Engineer: How does a helical binder hold a face of beta strands where greasy side chains lie among charged ones and exposed backbone? The target is small ribosomal subunit protein bS6 from Spirochaetaceae.

Target sequence: MRTYEAACVFKAEEEKYQASREEVLKVLKELGAESIKEHDMAVRTLAYQIEGELQAHYLVFEFKMDPASAHQIEDRVKYFDDLLRILVTRQDD

Starting binder, an 84-residue minibinder: SEEAIRRQRREYEKVKRGEASGDPQEEYRRIAAQLKEILQRLQSRMSKELSFKIQFALLNAAQGPDPEKALEEAFELFEEFLNQ

Modelled complex:
Amino acid sequence: MRTYEAACVFKAEEEKYQASREEVLKVLKELGAESIKEHDMAVRTLAYQIEGELQAHYLVFEFKMDPASAHQIEDRVKYFDDLLRILVTRQDD
Amino acid sequence: SEEAIRRQRREYEKVKRGEASGDPQEEYRRIAAQLKEILQRLQSRMSKELSFKIQFALLNAAQGPDPEKALEEAFELFEEFLNQ
């Protein structure tokens, strides 16, 4: 078990954000995430348009997960239409 | 390490000056990947605010349309960390 952070860029529209946030959270739980924390970075103006969006809701999930499972996160969420971008990092040590 | 960050900054400057052998976009992506690995080693020693800013800068460098601008921001944030 290692500590991971998933930096997520969601569509800003509230119902889309909440639905896609729940979909990502479900994937994390299915992959065995423990001690899940959410760092809500709020809606922000994008530096460049993503899929026609000028604003996005930024959120970082923090959790513990087995490394083999964590390597699956990006593939498991890649077709979520309202998750615009994701970057997963591991806290070494 | 501090040396690892400075090494990547020198590689970035080479690409910016047109001195790297290869596609600049591919070189910027390689540098972003190296900076992600460096972040992972340093993340527990950073404030969450600084770490999150670097994560989103590296996300933009890897996936956005202007990796040069995104990498410049990432290096500025890493320098902030080094000067603490």

Analyst: It has to cover nonpolar surface while finding partners for the polar groups it buries. All structures and binding effects here are computed predictions, not measurements.

Engineer: In the first trial, does F56H bind more or less avidly than the starting design?

Analyst: Far less avidly, by prediction. F56, in the binder's helix 3, packs against target A7, V9, Y58 and V60. Histidine hydrogen-bonds to Y58 but loses the others, suggesting that this patch needs a nonpolar cover.

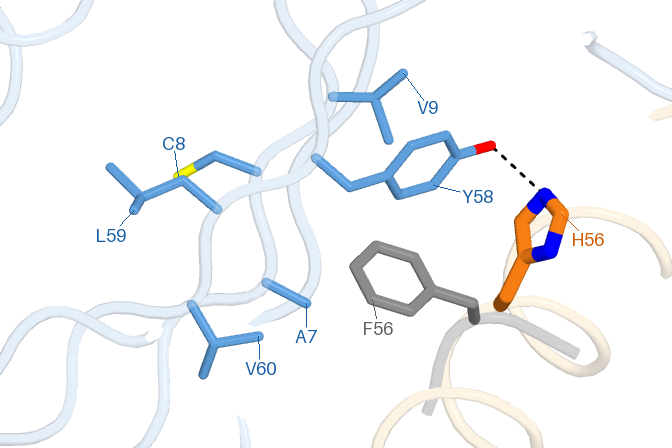
F56H by target A7, V9, Y58 and V60, with the old side chain gray, the new orange and target residues blue. Throughout, dashed lines are the polar contacts of just the one model drawn; some don't hold up in repeat predictions, and the text doesn't count them.

Engineer: What is the expected effect of K36Q, in helix 2?

Analyst: It is expected to diminish binding greatly. Lysine lies against target L87 and T89 and hydrogen-bonds to the V88 backbone. Glutamine yields no reliable pose, perhaps because it lacks the reach and charge.

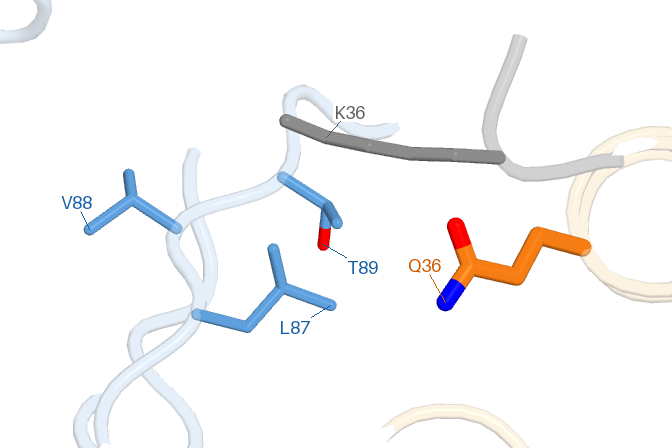
K36Q by target L87, V88 and T89.

Engineer: Does Q55L, in helix 3, weaken or strengthen the grip?

Analyst: It sharply weakens the predicted grip. Leucine trades a hydrogen bond to target E5 for packing on A7, L87 and T89. Binder K48 also loses its salt bridge to E5, and binder Q43 its bond to T89. The packing apparently cannot replace this polar network.

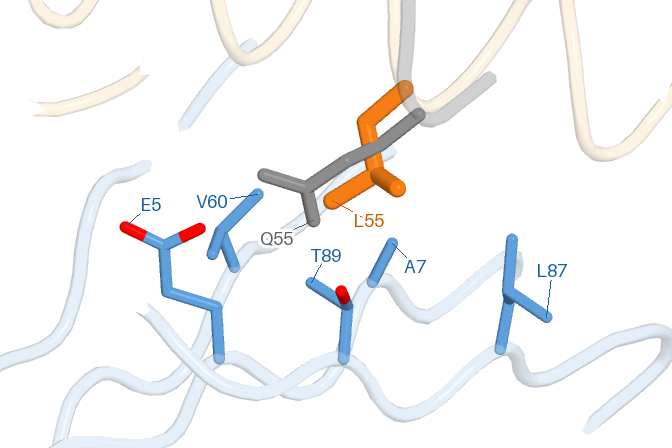
Q55L by target E5, A7, L87 and T89.

Engineer: Where does Q40N, in helix 2, stand against the starting design?

Analyst: Ahead in predicted binding, so it becomes the current lead. Asparagine gives up packing on target T89 but keeps the hydrogen bonds to the R90 and D92 backbone, while binder Q43 gains contact with target Q91. The shorter amide may fit more snugly.

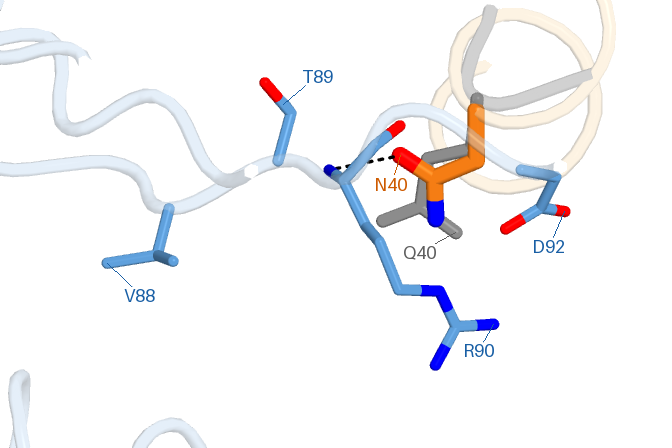
Q40N by target T89, R90 and D92.

Engineer: How does L58F, in helix 3, change binding?

Analyst: It severely erodes modelled binding. Either residue only grazes target L87, and binder K36 loses its packing on T89. These contacts do little to explain so large a drop.

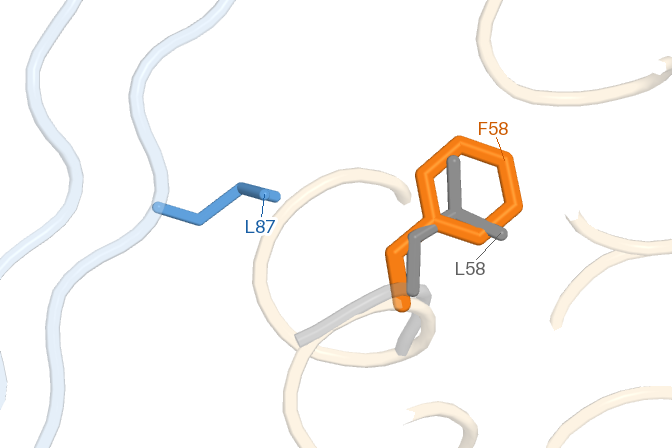
L58F by target L87.

Engineer: Does N40H bind more or less avidly than the current lead?

Analyst: Much less avidly, as computed. Histidine rests on target Q91 and loses the bonds to R90 and D92. Binder K36 and Q43 lose their bonds to V88 and T89 too, so the ring seems to unseat its helix.

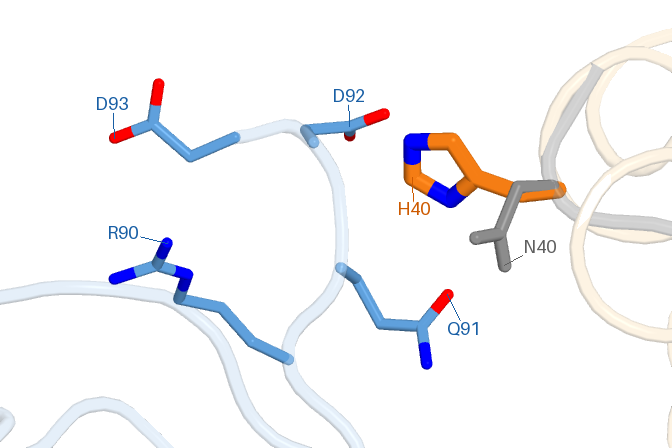
N40H by target R90, Q91 and D92, with the old binder laid onto the new pose.

Engineer: What should we expect from N40L?

Analyst: A large predicted loss of binding, with no trustworthy pose. Leucine is close to asparagine in size, but its side chain cannot hydrogen-bond to the target's R90 backbone, which probably matters.

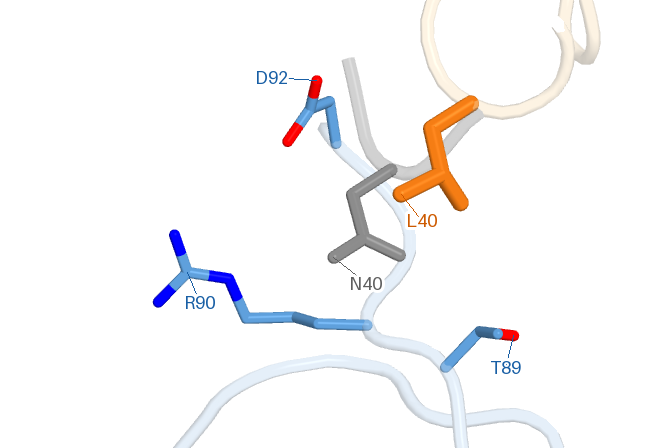
N40L by target T89, R90 and D92.

Engineer: Does R41L, also in helix 2, loosen or tighten the grip?

Analyst: It loosens it in the model. Arginine only brushes target D92, whereas leucine packs against it. A nonpolar group is plausibly a poorer neighbor for that carboxylate than a positive one.

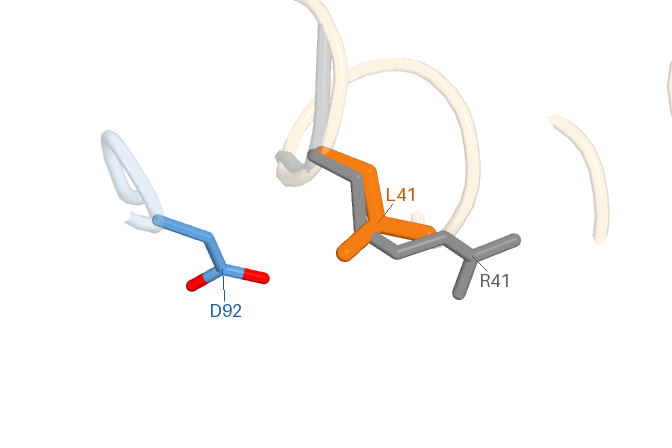
R41L by target D92.

Engineer: Where does N40W stand relative to the current lead?

Analyst: Far behind in predicted binding, without a dependable pose. Tryptophan is probably too bulky for the place where asparagine meets the target's backbone.

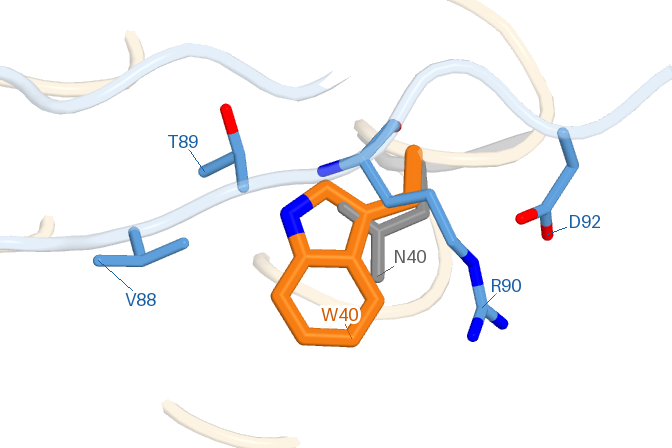
N40W by target V88, T89, R90 and D92, with the variant laid onto the earlier design's pose.

Engineer: What does F52I, in helix 3, do to binding?

Analyst: It boosts predicted binding and joins Q40N in the current lead. Isoleucine covers the same target H39, M41 and V60 as phenylalanine, and binder K48 regains packing on H39. The smaller hydrophobe may leave that lysine more room.

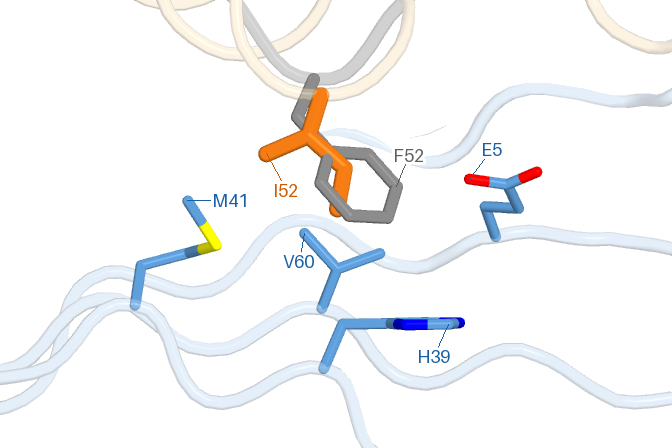
F52I by target H39, M41 and V60.

Engineer: Is Q43N, in helix 2, a more or less avid binder?

Analyst: Less avid, the prediction says. In the current lead, glutamine hydrogen-bonds to target T89 and the R90 backbone. Asparagine stays against Q91 but bonds to E5 instead, presumably too short to reach the original partners.

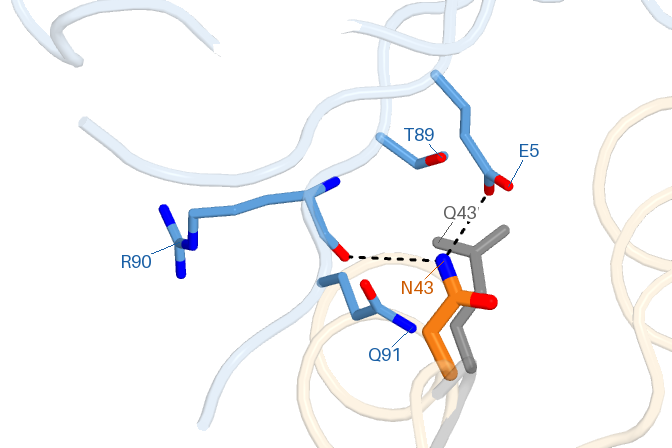
Q43N by target E5, T89, R90 and Q91.

Engineer: What effect is expected of N60F, in helix 3?

Analyst: Essentially none on predicted binding, so the current lead stays. Phenylalanine keeps asparagine's contact with target Y48 and adds Y58, while binder L59 picks up target A7. Extra contact need not bring a gain.

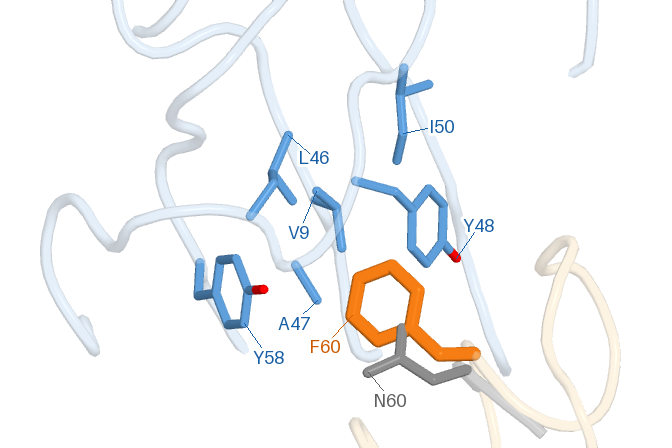
N60F by target Y48 and Y58.

Engineer: Does the binder substitution L59M, in helix 3, weaken or strengthen the grip?

Analyst: Neither: the computed grip is about the same, and leucine is retained. Methionine keeps the packing on target V9, R85, I86 and L87 and adds A7. Either hydrophobe seems to fill this spot adequately.

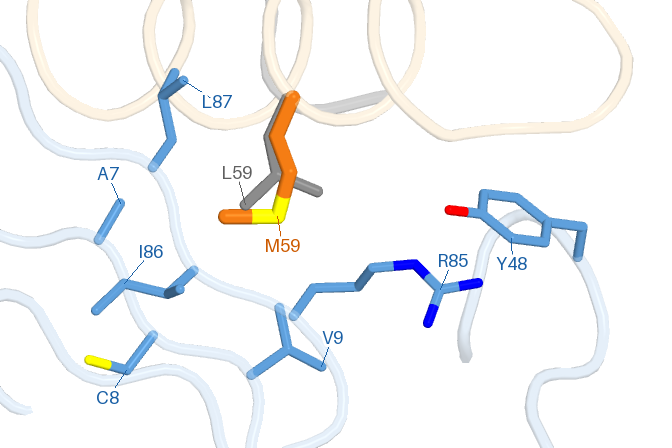
L59M by target A7, V9, R85, I86 and L87.

Engineer: Where does Q55K stand against the current lead?

Analyst: A long way behind in modelled binding. Lysine forms a salt bridge with target E5 and packs on A7 and T89, but binder Q43 loses its bond to T89, as it does with Q55L. Glutamine may fit this network better than either replacement.

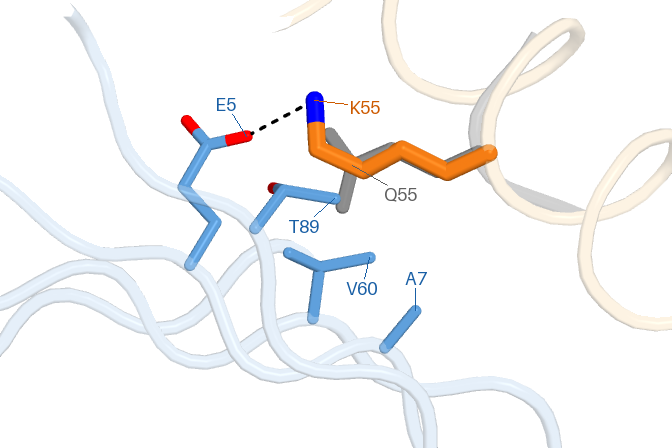
Q55K by target E5, A7 and T89.

Engineer: How does L59E in the binder change binding?

Analyst: It drastically erodes predicted binding, leaving no credible pose. Although target R85 is nearby, burying a carboxylate against V9, I86 and L87 is likely costly.

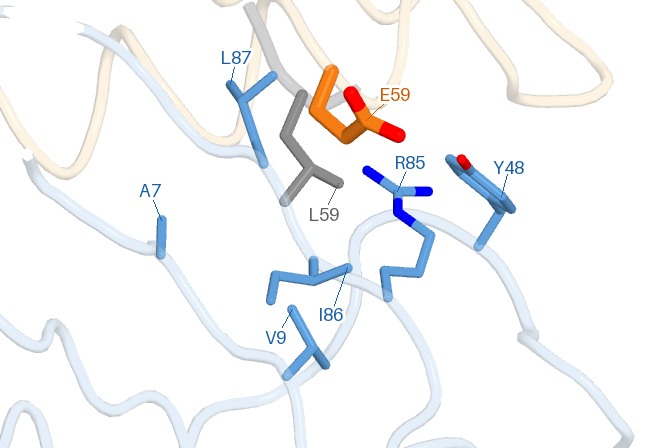
L59E by target V9, R85, I86 and L87.

Engineer: Does Q43E bind more or less avidly?

Analyst: Far less avidly, by prediction. Glutamate still touches target Q91 but loses the bonds to T89 and R90. It also brings a negative charge close to target E5, and repulsion may explain the steep fall.

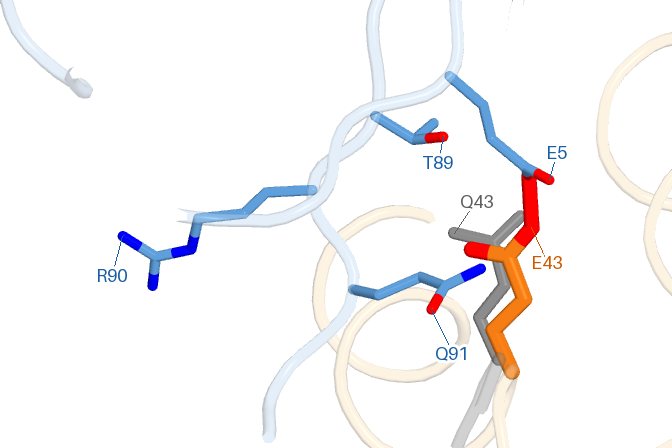
Q43E by target E5, T89, R90 and Q91.

Engineer: What is the expected effect of P65W, in the loop after helix 3?

Analyst: It is expected to diminish binding. Tryptophan keeps proline's contact with target Y48 and adds Q49, but binder N60 loses Y48. The large ring may crowd its neighbor, or the loop may miss proline's rigidity.

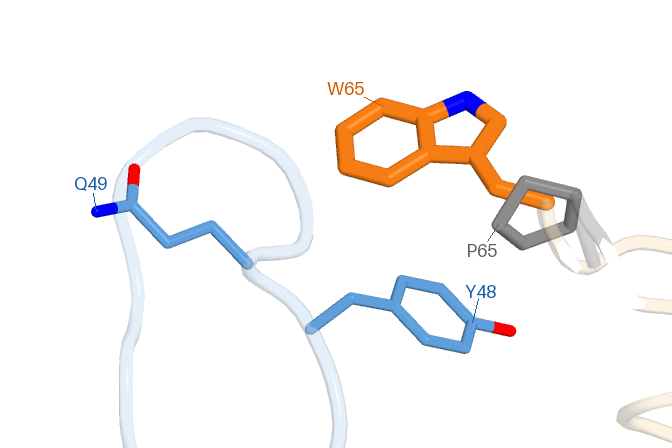
P65W by target Y48 and Q49.

Engineer: Which design comes out best?

Analyst: The one carrying Q40N+F52I. Its modelled interface is confident, and its predicted binding is far better than the starting design's.

Final sequence: SEEAIRRQRREYEKVKRGEASGDPQEEYRRIAAQLKEILNRLQSRMSKELSIKIQFALLNAAQGPDPEKALEEAFELFEEFLNQ

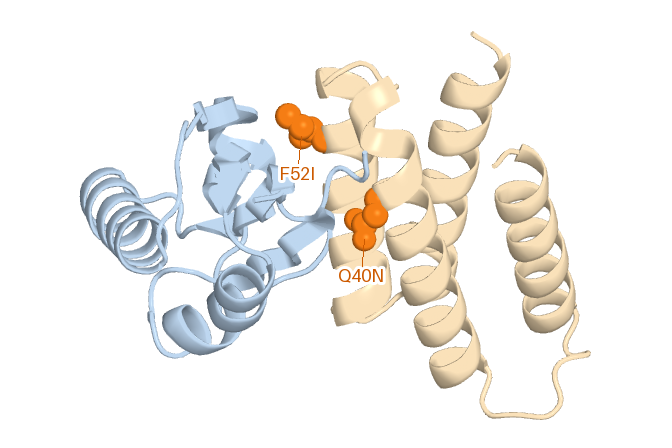
The final complex, with the target pale blue, the binder pale orange and the side chains changed by Q40N+F52I as orange spheres.

Engineer: So what does this target want from a binder?

Analyst: The predictions favor hydrophobes along helix 3: isoleucine at 52 against target H39, M41 and V60, phenylalanine at 56 over A7, V9, Y58 and V60, and leucine or methionine at 59 beside L87.

Around these, they favor closely fitted polar side chains. Binder K36, N40 and Q43 bond to the target strand from V88 to R90, and Q55 bonds to target E5. Binder K48 pairs with target E5 and E62, and Q63 bonds to the I86 backbone, though neither is varied here. Position 60 accepts asparagine or phenylalanine.

They argue against polar groups at 56 or 59, acid at 43, shortening 36 or 43, leucine or lysine at 55, rings or leucine at 40, leucine at 41, and large aromatics at 58 or 65.